Mutational analysis of a nanobody designed against a death-on-curing family protein

The target is a death-on-curing family protein from Thermaerobacter, or possibly one domain of it. The site spans helices and neighbouring loops, where aliphatic and aromatic side chains lie among charged ones.

Target sequence: MNLTPAQILYLHELALEFGGGTPGILDPGRIEAAIARALQTAAGQPAYPSPFQRAAACAHSLARSHPFADANKRTAFLVLGLWLAAEGYLLDPPPHEAVQAMERVATGRWNEHELAHWAERWARRRPS

Starting nanobody (VHH) sequence: QVQLVESGGGLVQAGGSLRLSCAVSGRTSNIILSGWFRQAPGKEREFVATIIRDEGITLYADSVKGRFTISRDTAKNMVFLQMNSLKIEDTALYYCAVTGATESPDDDFIALRGYWGQGTQVTVSS

Modelled complex:
């Protein structure tokens, strides 16, 4: 499964719809870089072998690199959700957990592996 | 609350077609992702297809590209999966799923809620 920049741009428009903010793309290359980071290899091996690690690597990159004028954190969270859905998981955390996780990412307190571990706790494959 | 009811599964010969339907009821105005997943015996649930809102932005598993089509009828609150050129390996329990968005009470955030149907069986015979 390959997430596209167009899908991320659409999720950014949704993030603005639900939470407001200034529209605009500051650096579209950072969108492509976030996707590429998630799919990169090191020494012939996937840098992020699990679906949680790949989704988190992309979302972490978006939240940290700020490709958009506003709603970078909200867009990153929606991207995390879409990526995991494409891998067969529905992300369903309590709202306060999601807020805290994305704040830790945005402020540099969590790396992509910490976000991946958190996402694995809150992703579901079955009806609850 | 959102509820989902799948229908349209059944027995079909390889090369045949089926159309799955998913009736979505409850608070549906904030559904941002609608999708189909499947689980074959002894395997983990896997992604089949998703559609984002009404815009027709779709994503398909590589194993079904060109054969399956997801669509949505928002006026009827329905999600569909048209399955053509069915193969024996498409045999599985097929689940409809949606992700709804709500505004968080906390500023600058969107809450997500995931909902699953109970599944409809598709069996492809040779």
């Amino acid at each position: 499964m390959n997430l596209t920049p167009a899908q991320i741009l659409y999720l950014h428009e949704l993030a603005l719809e639900f939470g407001g903010g200034t529209p605009g793309i500051l650096d579209p290359g950072r969108i492509e870089a976030a996707i590429a980071r998630a799919l990169q290899t090191a020494a012939g091996q996937p840098a992020y072998p699990s679906p949680f690690q790949r989704a988190a690597a992309c979302a972490h990159s978006l939240a940290r690199s700020h490709p958009f004028a506003d709603a970078n954190k909200r867009t990153a969270f929606l991207v995390l959700g879409l990526w995991l859905a494409a891998e067969g998981y529905l992300l369903d955390p309590p709202p306060h957990e999601a807020v805290q996780a994305m704040e830790r990412v945005a402020t540099g307190r969590w790396n992509e592996h910490e976000l991946a571990h958190w996402a694995e706790r809150w992703a579901r494959r079955r009806p609850s | 609350q959102v509820q989902l009811v799948e229908s349209g599964g059944g027995l079909v010969q390889a090369g045949g077609s089926l159309r799955l339907s998913c009736a979505v009821s409850g608070r549906t105005s904030n559904i941002i992702l609608s999708g189909w997943f499947r689980q074959a015996p002894g395997k983990e649930r896997e992604f089949v297809a998703t559609i984002i809102r009404d815009e027709g932005i779709t994503l398909y598993a590589d194993s079904v590209k060109g054969r399956f089509t997801i669509s949505r009828d928002t006026a009827k609150n329905m999600v569909f999966l048209q399955m053509n050129s069915l193969k024996i390996e498409d045999t599985a329990l097929y689940y409809c799923a949606v992700t709804g968005a709500t505004e968080s009470p906390d500023d600058d955030f969107i809450a997500l809620r995931g909902y699953w149907g109970q599944g409809t069986q598709v069996t492809v015979s040779s």

All structures and binding outcomes here come from computed models of the interface, and none has been tested experimentally. Numbering is sequential along each chain and follows no antibody scheme. Target residues are identified as such, and all others belong to the nanobody, which meets the target through its three binding loops (CDR1, CDR2 and CDR3) and part of its framework. Each variant is made from, and compared with, the best design so far, called the reference. Mutations are carried forward only when a variant becomes the reference.

Variant 1. Arg53→Glu in CDR2 is paired with Ile110→Tyr in CDR3. Arg53 lies against target Tyr10 and Leu14 and forms a salt bridge with target Glu17, while Ile110 contacts target Ala15, Phe18, Arg74 and Leu78. The pair is predicted to weaken binding. Glu53 has no stable partner, and Tyr110 retains only target Phe18, adding a hydrogen bond to its backbone. Charge reversal near an acidic residue and a poorly fitting ring are both plausible causes.

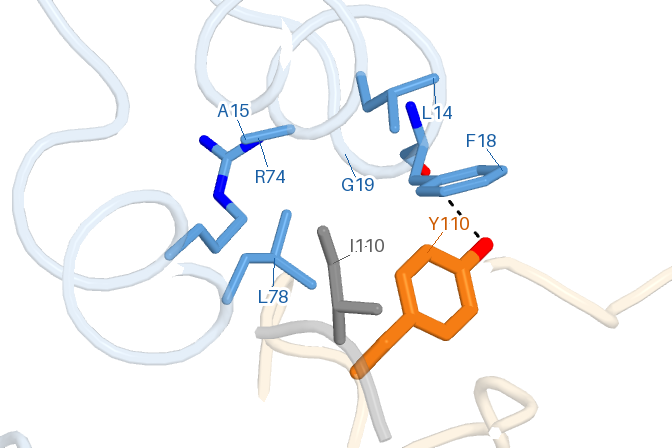
Ile110→Tyr, with the old side chain in gray, the new one in orange and target residues, including Phe18, Arg74 and Leu78, in blue. Only one of the repeated predictions is pictured each time, with dashes for its possible hydrogen bonds; the description keeps to bonds found in a majority of the models.

Variant 2. Leu33→Tyr replaces a CDR1 residue that rests on target Leu82. This mutation is predicted to strengthen binding, and the variant becomes the reference. Tyr33 keeps that contact, reaches target Leu11 and Gly81, and hydrogen-bonds to the backbone of target Leu78. The longer side chain probably fills space that leucine leaves open, with its hydroxyl anchoring the ring.

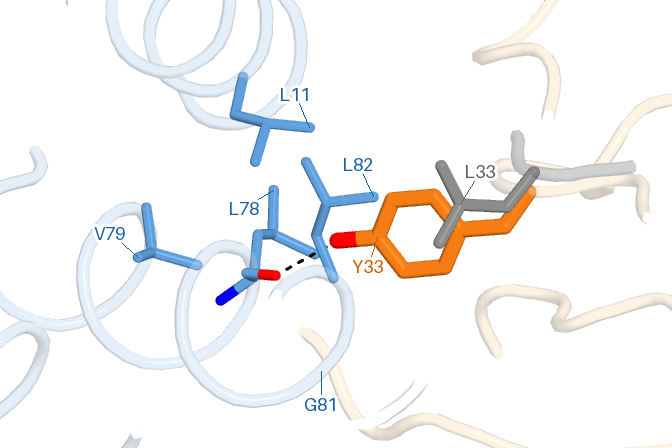
Leu33→Tyr among target Leu11, Leu78, Gly81 and Leu82.

Variant 3. Asp54→Asn in CDR2 accompanies Leu112→Glu and Gly114→Ala in CDR3. Asp54 has no lasting contact, Leu112 touches target Phe77, and the Gly114 backbone hydrogen-bonds to target Asp92. Binding is predicted to weaken greatly. Asn54 remains unengaged, Glu112 lies against target Phe77 and Leu78, and Ala114 meets target Leu90 and Asp92 without the hydrogen bond. Placing a carboxylate among hydrophobic side chains is a likely cost, although no mutation is isolated here.

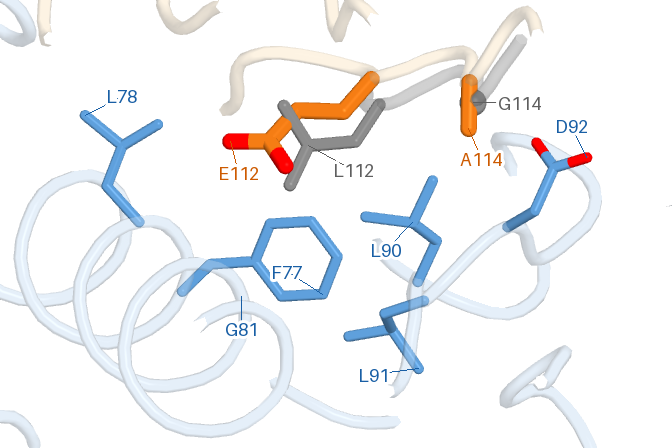
Leu112→Glu and Gly114→Ala with target Phe77, Leu78, Leu90 and Asp92.

Variant 4. Gly114→Leu alone replaces the glycine whose backbone bonds to target Asp92. The larger residue is predicted to weaken binding. Leu114 touches target Leu90, but both the hydrogen bond and the salt bridge from neighbouring Arg113 to target Asp92 disappear. Its bulk may push this stretch of CDR3 out of position.

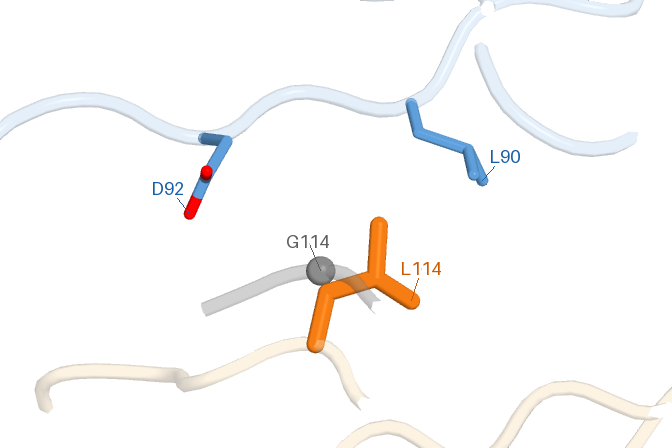
Gly114→Leu beside target Leu90 and Asp92.

Variant 5. Ile57→Phe enlarges a CDR2 residue that contacts target Tyr10. Predicted binding is essentially unchanged, so the reference stands. Phe57 extends to target Ala6 and Gln7 while keeping the original contact, but the wider coverage brings no evident benefit on its own.

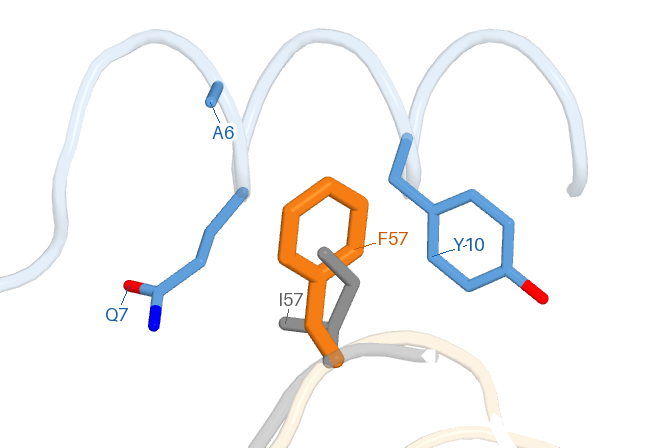
Ile57→Phe near target Ala6, Gln7 and Tyr10.

Variant 6. Leu59→Phe in CDR2 is combined with Gly114→Gln. Leu59 touches target Met1, and Gly114 supplies the backbone bond to target Asp92. Together they are predicted to weaken binding sharply. Phe59 adds target Leu3, Gln7 and Leu82 to its contacts, and Gln114 trades the original hydrogen bond for one to the backbone of target Leu91. Meanwhile, Tyr33 loses its hold on target Leu11 and Leu78, suggesting that the added bulk disturbs more valuable interactions.

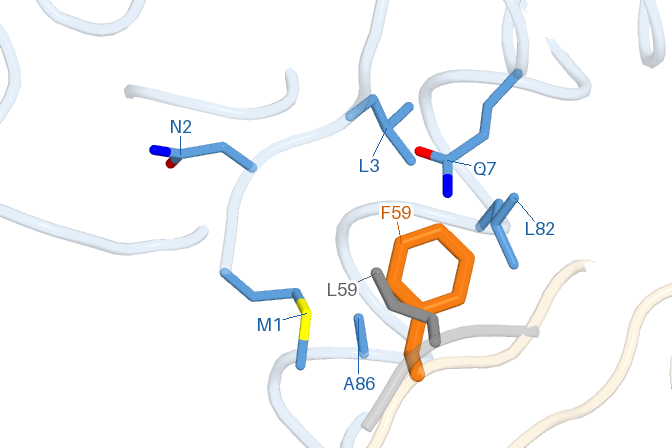
Leu59→Phe with target Met1, Leu3, Gln7 and Leu82.

Variant 7. The mutations are Asn30→Ser in CDR1 and Phe109→Met in CDR3. Asn30 only grazes target Phe18, whereas Phe109 sits among target Lys73, Phe77, Ala98, Val99 and Met102. The variant is predicted to strengthen binding and becomes the reference. Both new residues keep the same partners, and Asp108 gains a salt bridge to target Lys73. Flexible methionine may fit this largely hydrophobic pocket better than a rigid ring, but a contribution from Ser30 cannot be excluded.

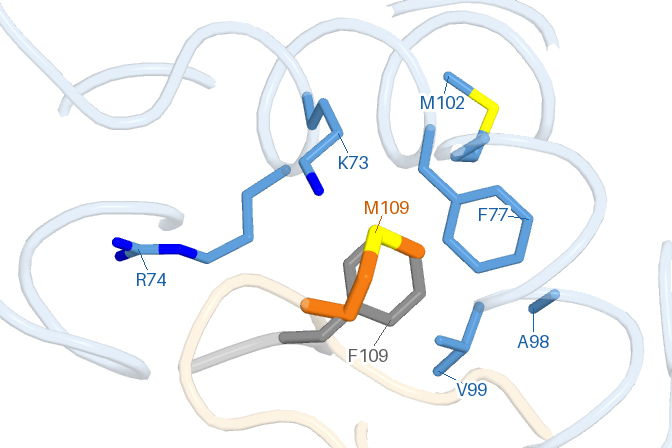
Phe109→Met among target Lys73, Phe77, Ala98, Val99 and Met102.

Variant 8. Ala101→Arg and Asp106→Glu alter CDR3 residues that contact target Phe18 and Val99, respectively. Little change in binding is predicted, and neither is retained. Each longer side chain keeps its predecessor's partner. Asp108 loses its salt bridge to target Arg74 and approaches the like-charged target Glu103, without an apparent net penalty.

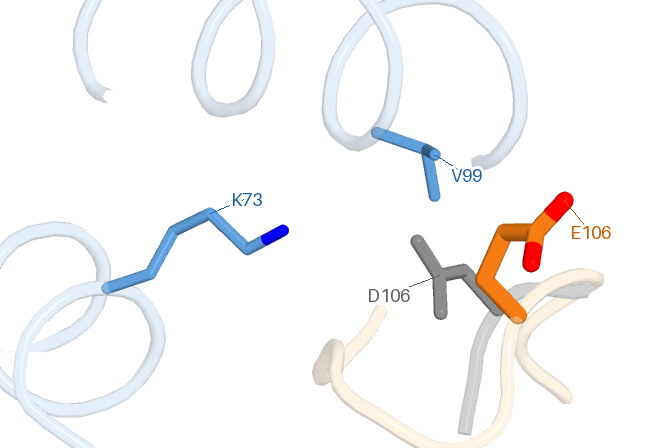
Asp106→Glu near target Lys73 and Val99.

Variant 9. Ile57→Phe returns, now with Pro105→Asp and Asp107→Pro in CDR3. Ile57 touches target Tyr10, Pro105 rests on target Pro95 and Val99, and Asp107 brushes target Gly19 and Arg74. The combination is predicted to strengthen binding, and all three enter the reference. Phe57 again covers target Ala6, Gln7 and Tyr10, and Ile52 gains target Leu82. However, Asp105 has no stable contact, Pro107 stays peripheral, and Asp108 loses its salt bridges to target Lys73 and Arg74. The contacts do not readily explain the gain. Since Phe57 alone is neutral in variant 5, relocating the proline may help by favoring a suitable loop shape.

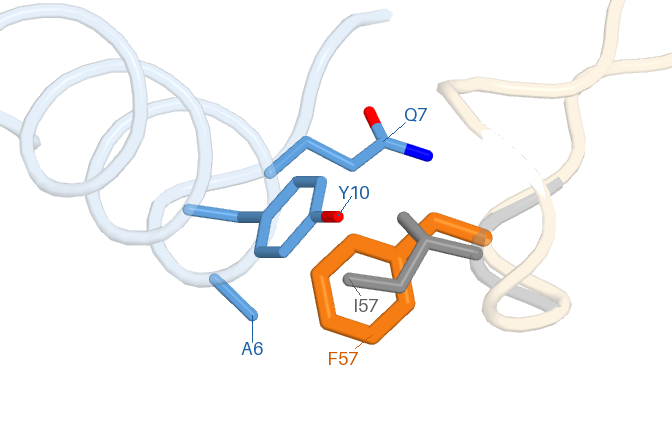
Ile57→Phe alongside target Ala6, Gln7 and Tyr10.

Variant 10. Thr50→Asn in CDR2 joins Thr99→Arg and Asp106→Ser in CDR3. The threonines make marginal contact with target Leu82 and Leu90, respectively, and Asp106 lies against target Val99. This set is predicted to weaken binding substantially. Asn50 and Ser106 keep the old contacts, while Arg99 presses on target Leu90 and hydrogen-bonds to the backbone of target Leu91. Accommodating a large charged group there may cost more than the bond returns, though the other mutations could share responsibility.

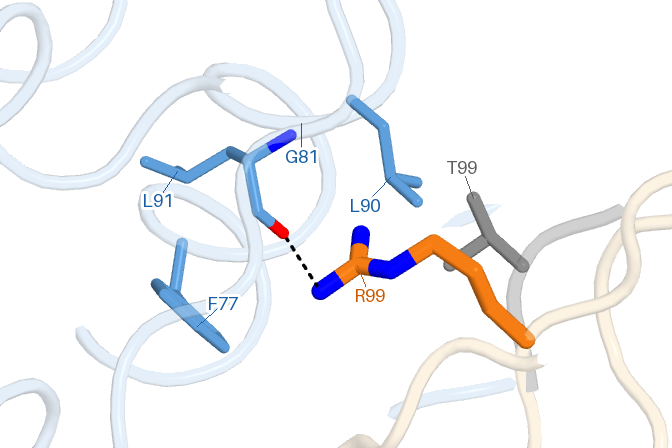
Thr99→Arg with target Phe77, Gly81, Leu90 and Leu91.

Variant 11. Arg53→Gln and Leu112→Ile are made together. Arg53 engages target Tyr10, Leu14 and Glu17, and Leu112 contacts target Phe77. A large weakening of binding is predicted. Gln53 keeps only target Tyr10, Ile112 adds target Leu91, and Tyr33 loses its hydrogen bond to target Leu78. As in variant 1, loss of the salt bridge may matter, but branching closer to the backbone at position 112 could also disturb the fit.

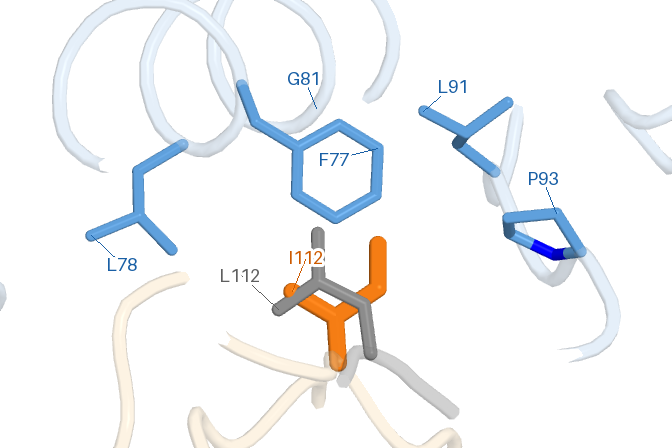
Leu112→Ile near target Phe77, Leu78 and Leu91.

Variant 12. Ala111→Val and Gly114→Ala modestly enlarge CDR3 residues that touch target Pro95 and bond to target Asp92, respectively. Binding is predicted to stay about level, leaving the reference in place. Val111 keeps its contact, and Ala114 preserves the hydrogen bond while meeting target Leu90. Alanine therefore seems tolerable here, which points further toward Glu112 as the main liability in variant 3.

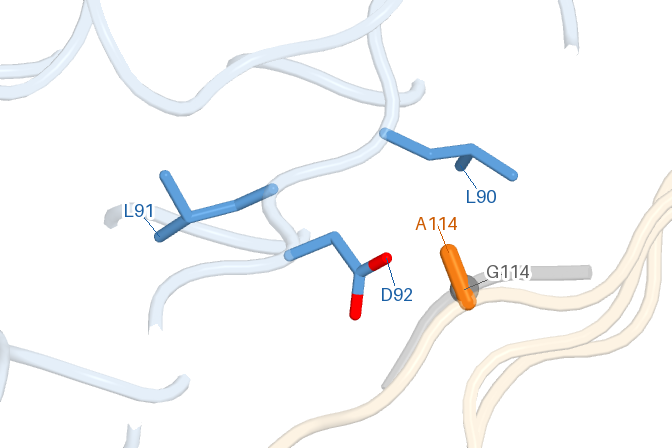
Gly114→Ala beside target Leu90, Leu91 and Asp92.

Variant 13. Ile32→Leu changes a CDR1 residue lying against target Leu14 and Phe18. The exchange has no clear effect on predicted binding and is not kept. Leu32 only skims target Leu14 and Leu78, so close packing at this position may contribute relatively little.

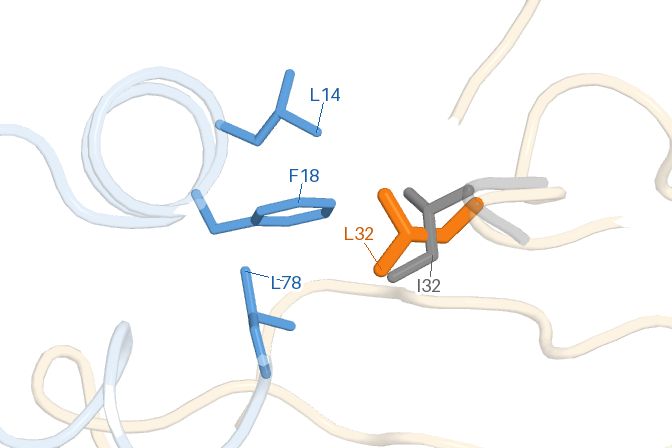
Ile32→Leu with target Leu14, Phe18 and Leu78.

Variant 14. Ile52→Val shortens a CDR2 side chain that contacts target Gln7, Tyr10 and Leu82. Binding is predicted to strengthen, making this variant the reference. Val52 retains target Tyr10 and Leu82, and Phe57 now reaches the latter as well. Removing one carbon may give the nearby ring room to settle against the target.

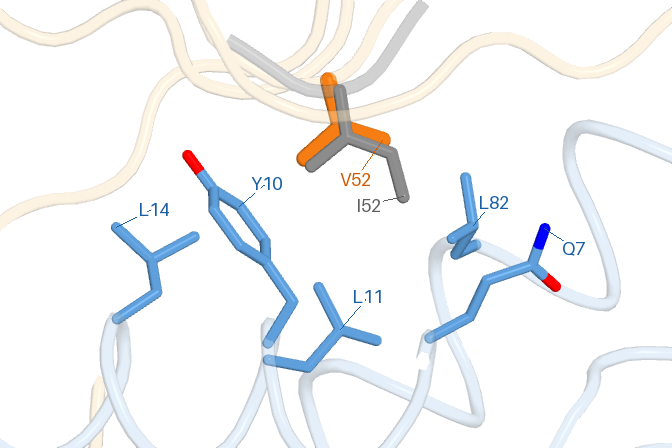
Ile52→Val among target Gln7, Tyr10 and Leu82.

Variant 15. Thr102→Arg replaces a CDR3 residue in glancing contact with target Phe18. Predicted binding is much the same, and the reference is retained. Arg102 only brushes target Phe18 and Pro95, consistent with a tolerant position at the edge of the interface.

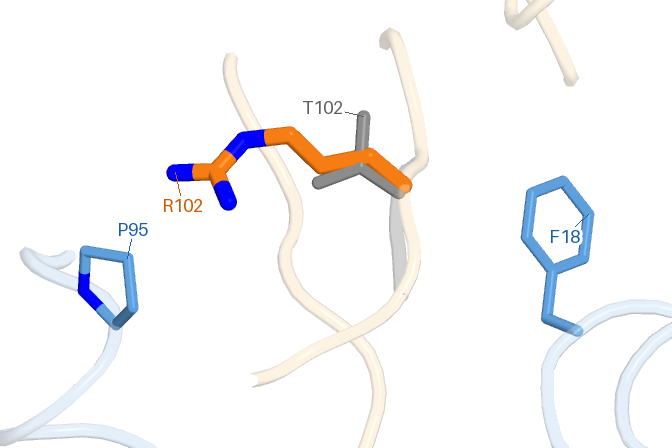
Thr102→Arg near target Phe18 and Pro95.

Variant 16. Tyr33→Glu is combined with Leu112→Tyr and Tyr115→Ile in CDR3. Tyr33 contacts target Leu11 and Leu82 and bonds to target Leu78, Leu112 touches target Phe77, and Tyr115 grazes target Leu90. These mutations are predicted to weaken binding severely. Glu33 loses the hydrogen bond and makes only faint contacts, Tyr112 adds target Gly81 and Leu91, and Ile115 stays marginal. Given variant 2, exchanging the Tyr33 ring for a charge is probably costly, and crowding at position 112 may add to the loss.

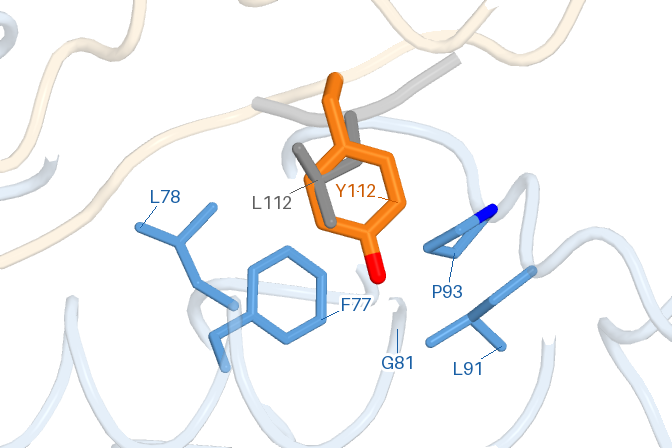
Leu112→Tyr with target Phe77, Gly81 and Leu91.

Variant 17. Thr58→Gln in CDR2 accompanies Ile110→Gln and Arg113→Tyr in CDR3. Thr58 lightly touches target Gln7, Ile110 sits among target Phe18, Arg74, Phe77 and Leu78, and Arg113 pairs with target Asp92. The variant is predicted to weaken binding. Gln58 has no persistent contact, Gln110 bonds to the backbone of target Arg74 but loses target Phe77, and Tyr113 cannot form the salt bridge. Both the lost charge pair and a polar group in a hydrophobic setting could account for the result.

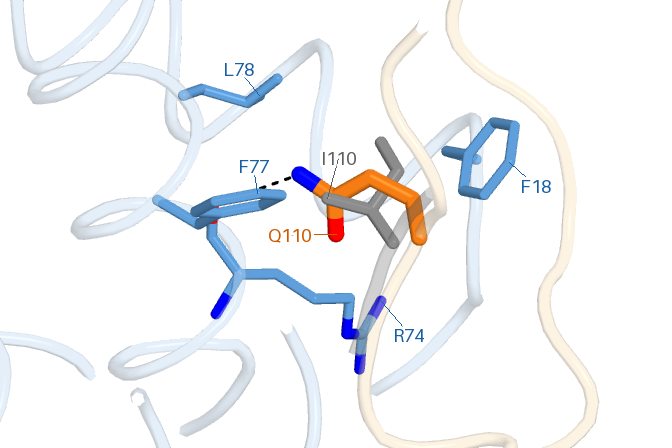
Ile110→Gln among target Phe18, Arg74, Phe77 and Leu78.

The best design overall is variant 14, which carries Asn30→Ser, Leu33→Tyr, Ile52→Val, Ile57→Phe, Pro105→Asp, Asp107→Pro and Phe109→Met. Together these are predicted to strengthen binding greatly over the starting nanobody, and the interface is modelled with confidence.

Final sequence: QVQLVESGGGLVQAGGSLRLSCAVSGRTSSIIYSGWFRQAPGKEREFVATIVRDEGFTLYADSVKGRFTISRDTAKNMVFLQMNSLKIEDTALYYCAVTGATESDDPDMIALRGYWGQGTQVTVSS

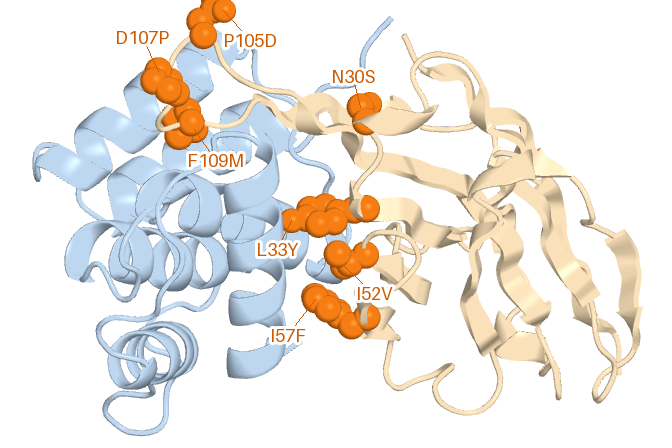
The final complex, with the target in pale blue, the nanobody in pale orange and side chains that differ from the start as orange spheres.

Against this target, the predictions favor well-fitted hydrophobic side chains on the helices. The clearest case is tyrosine at position 33, which lies on target Leu11 and Leu82 and bonds to the backbone of target Leu78. In CDR2, they favor a compact Val52 beside Phe57, covering target Tyr10 and Leu82. In CDR3, the preferred set is Met109, Ile110 and Leu112 around target Phe77, although these positions are tested only in combinations. Framework residues Phe37, Phe47 and Trp116 add aromatic contacts but are never varied.

The favored designs also preserve polar anchors: Arg53 paired with target Glu17, and Arg113 and the backbone of a small residue at position 114 engaging target Asp92. The predictions argue against bulk at position 114 and, less directly, against acidic residues at positions 33, 53 and 112, tyrosine or glutamine at 110, and arginine at 99. Additional contacts alone do not ensure stronger predicted binding, particularly when they come at the expense of these anchors or of the Tyr33 hydrogen bond.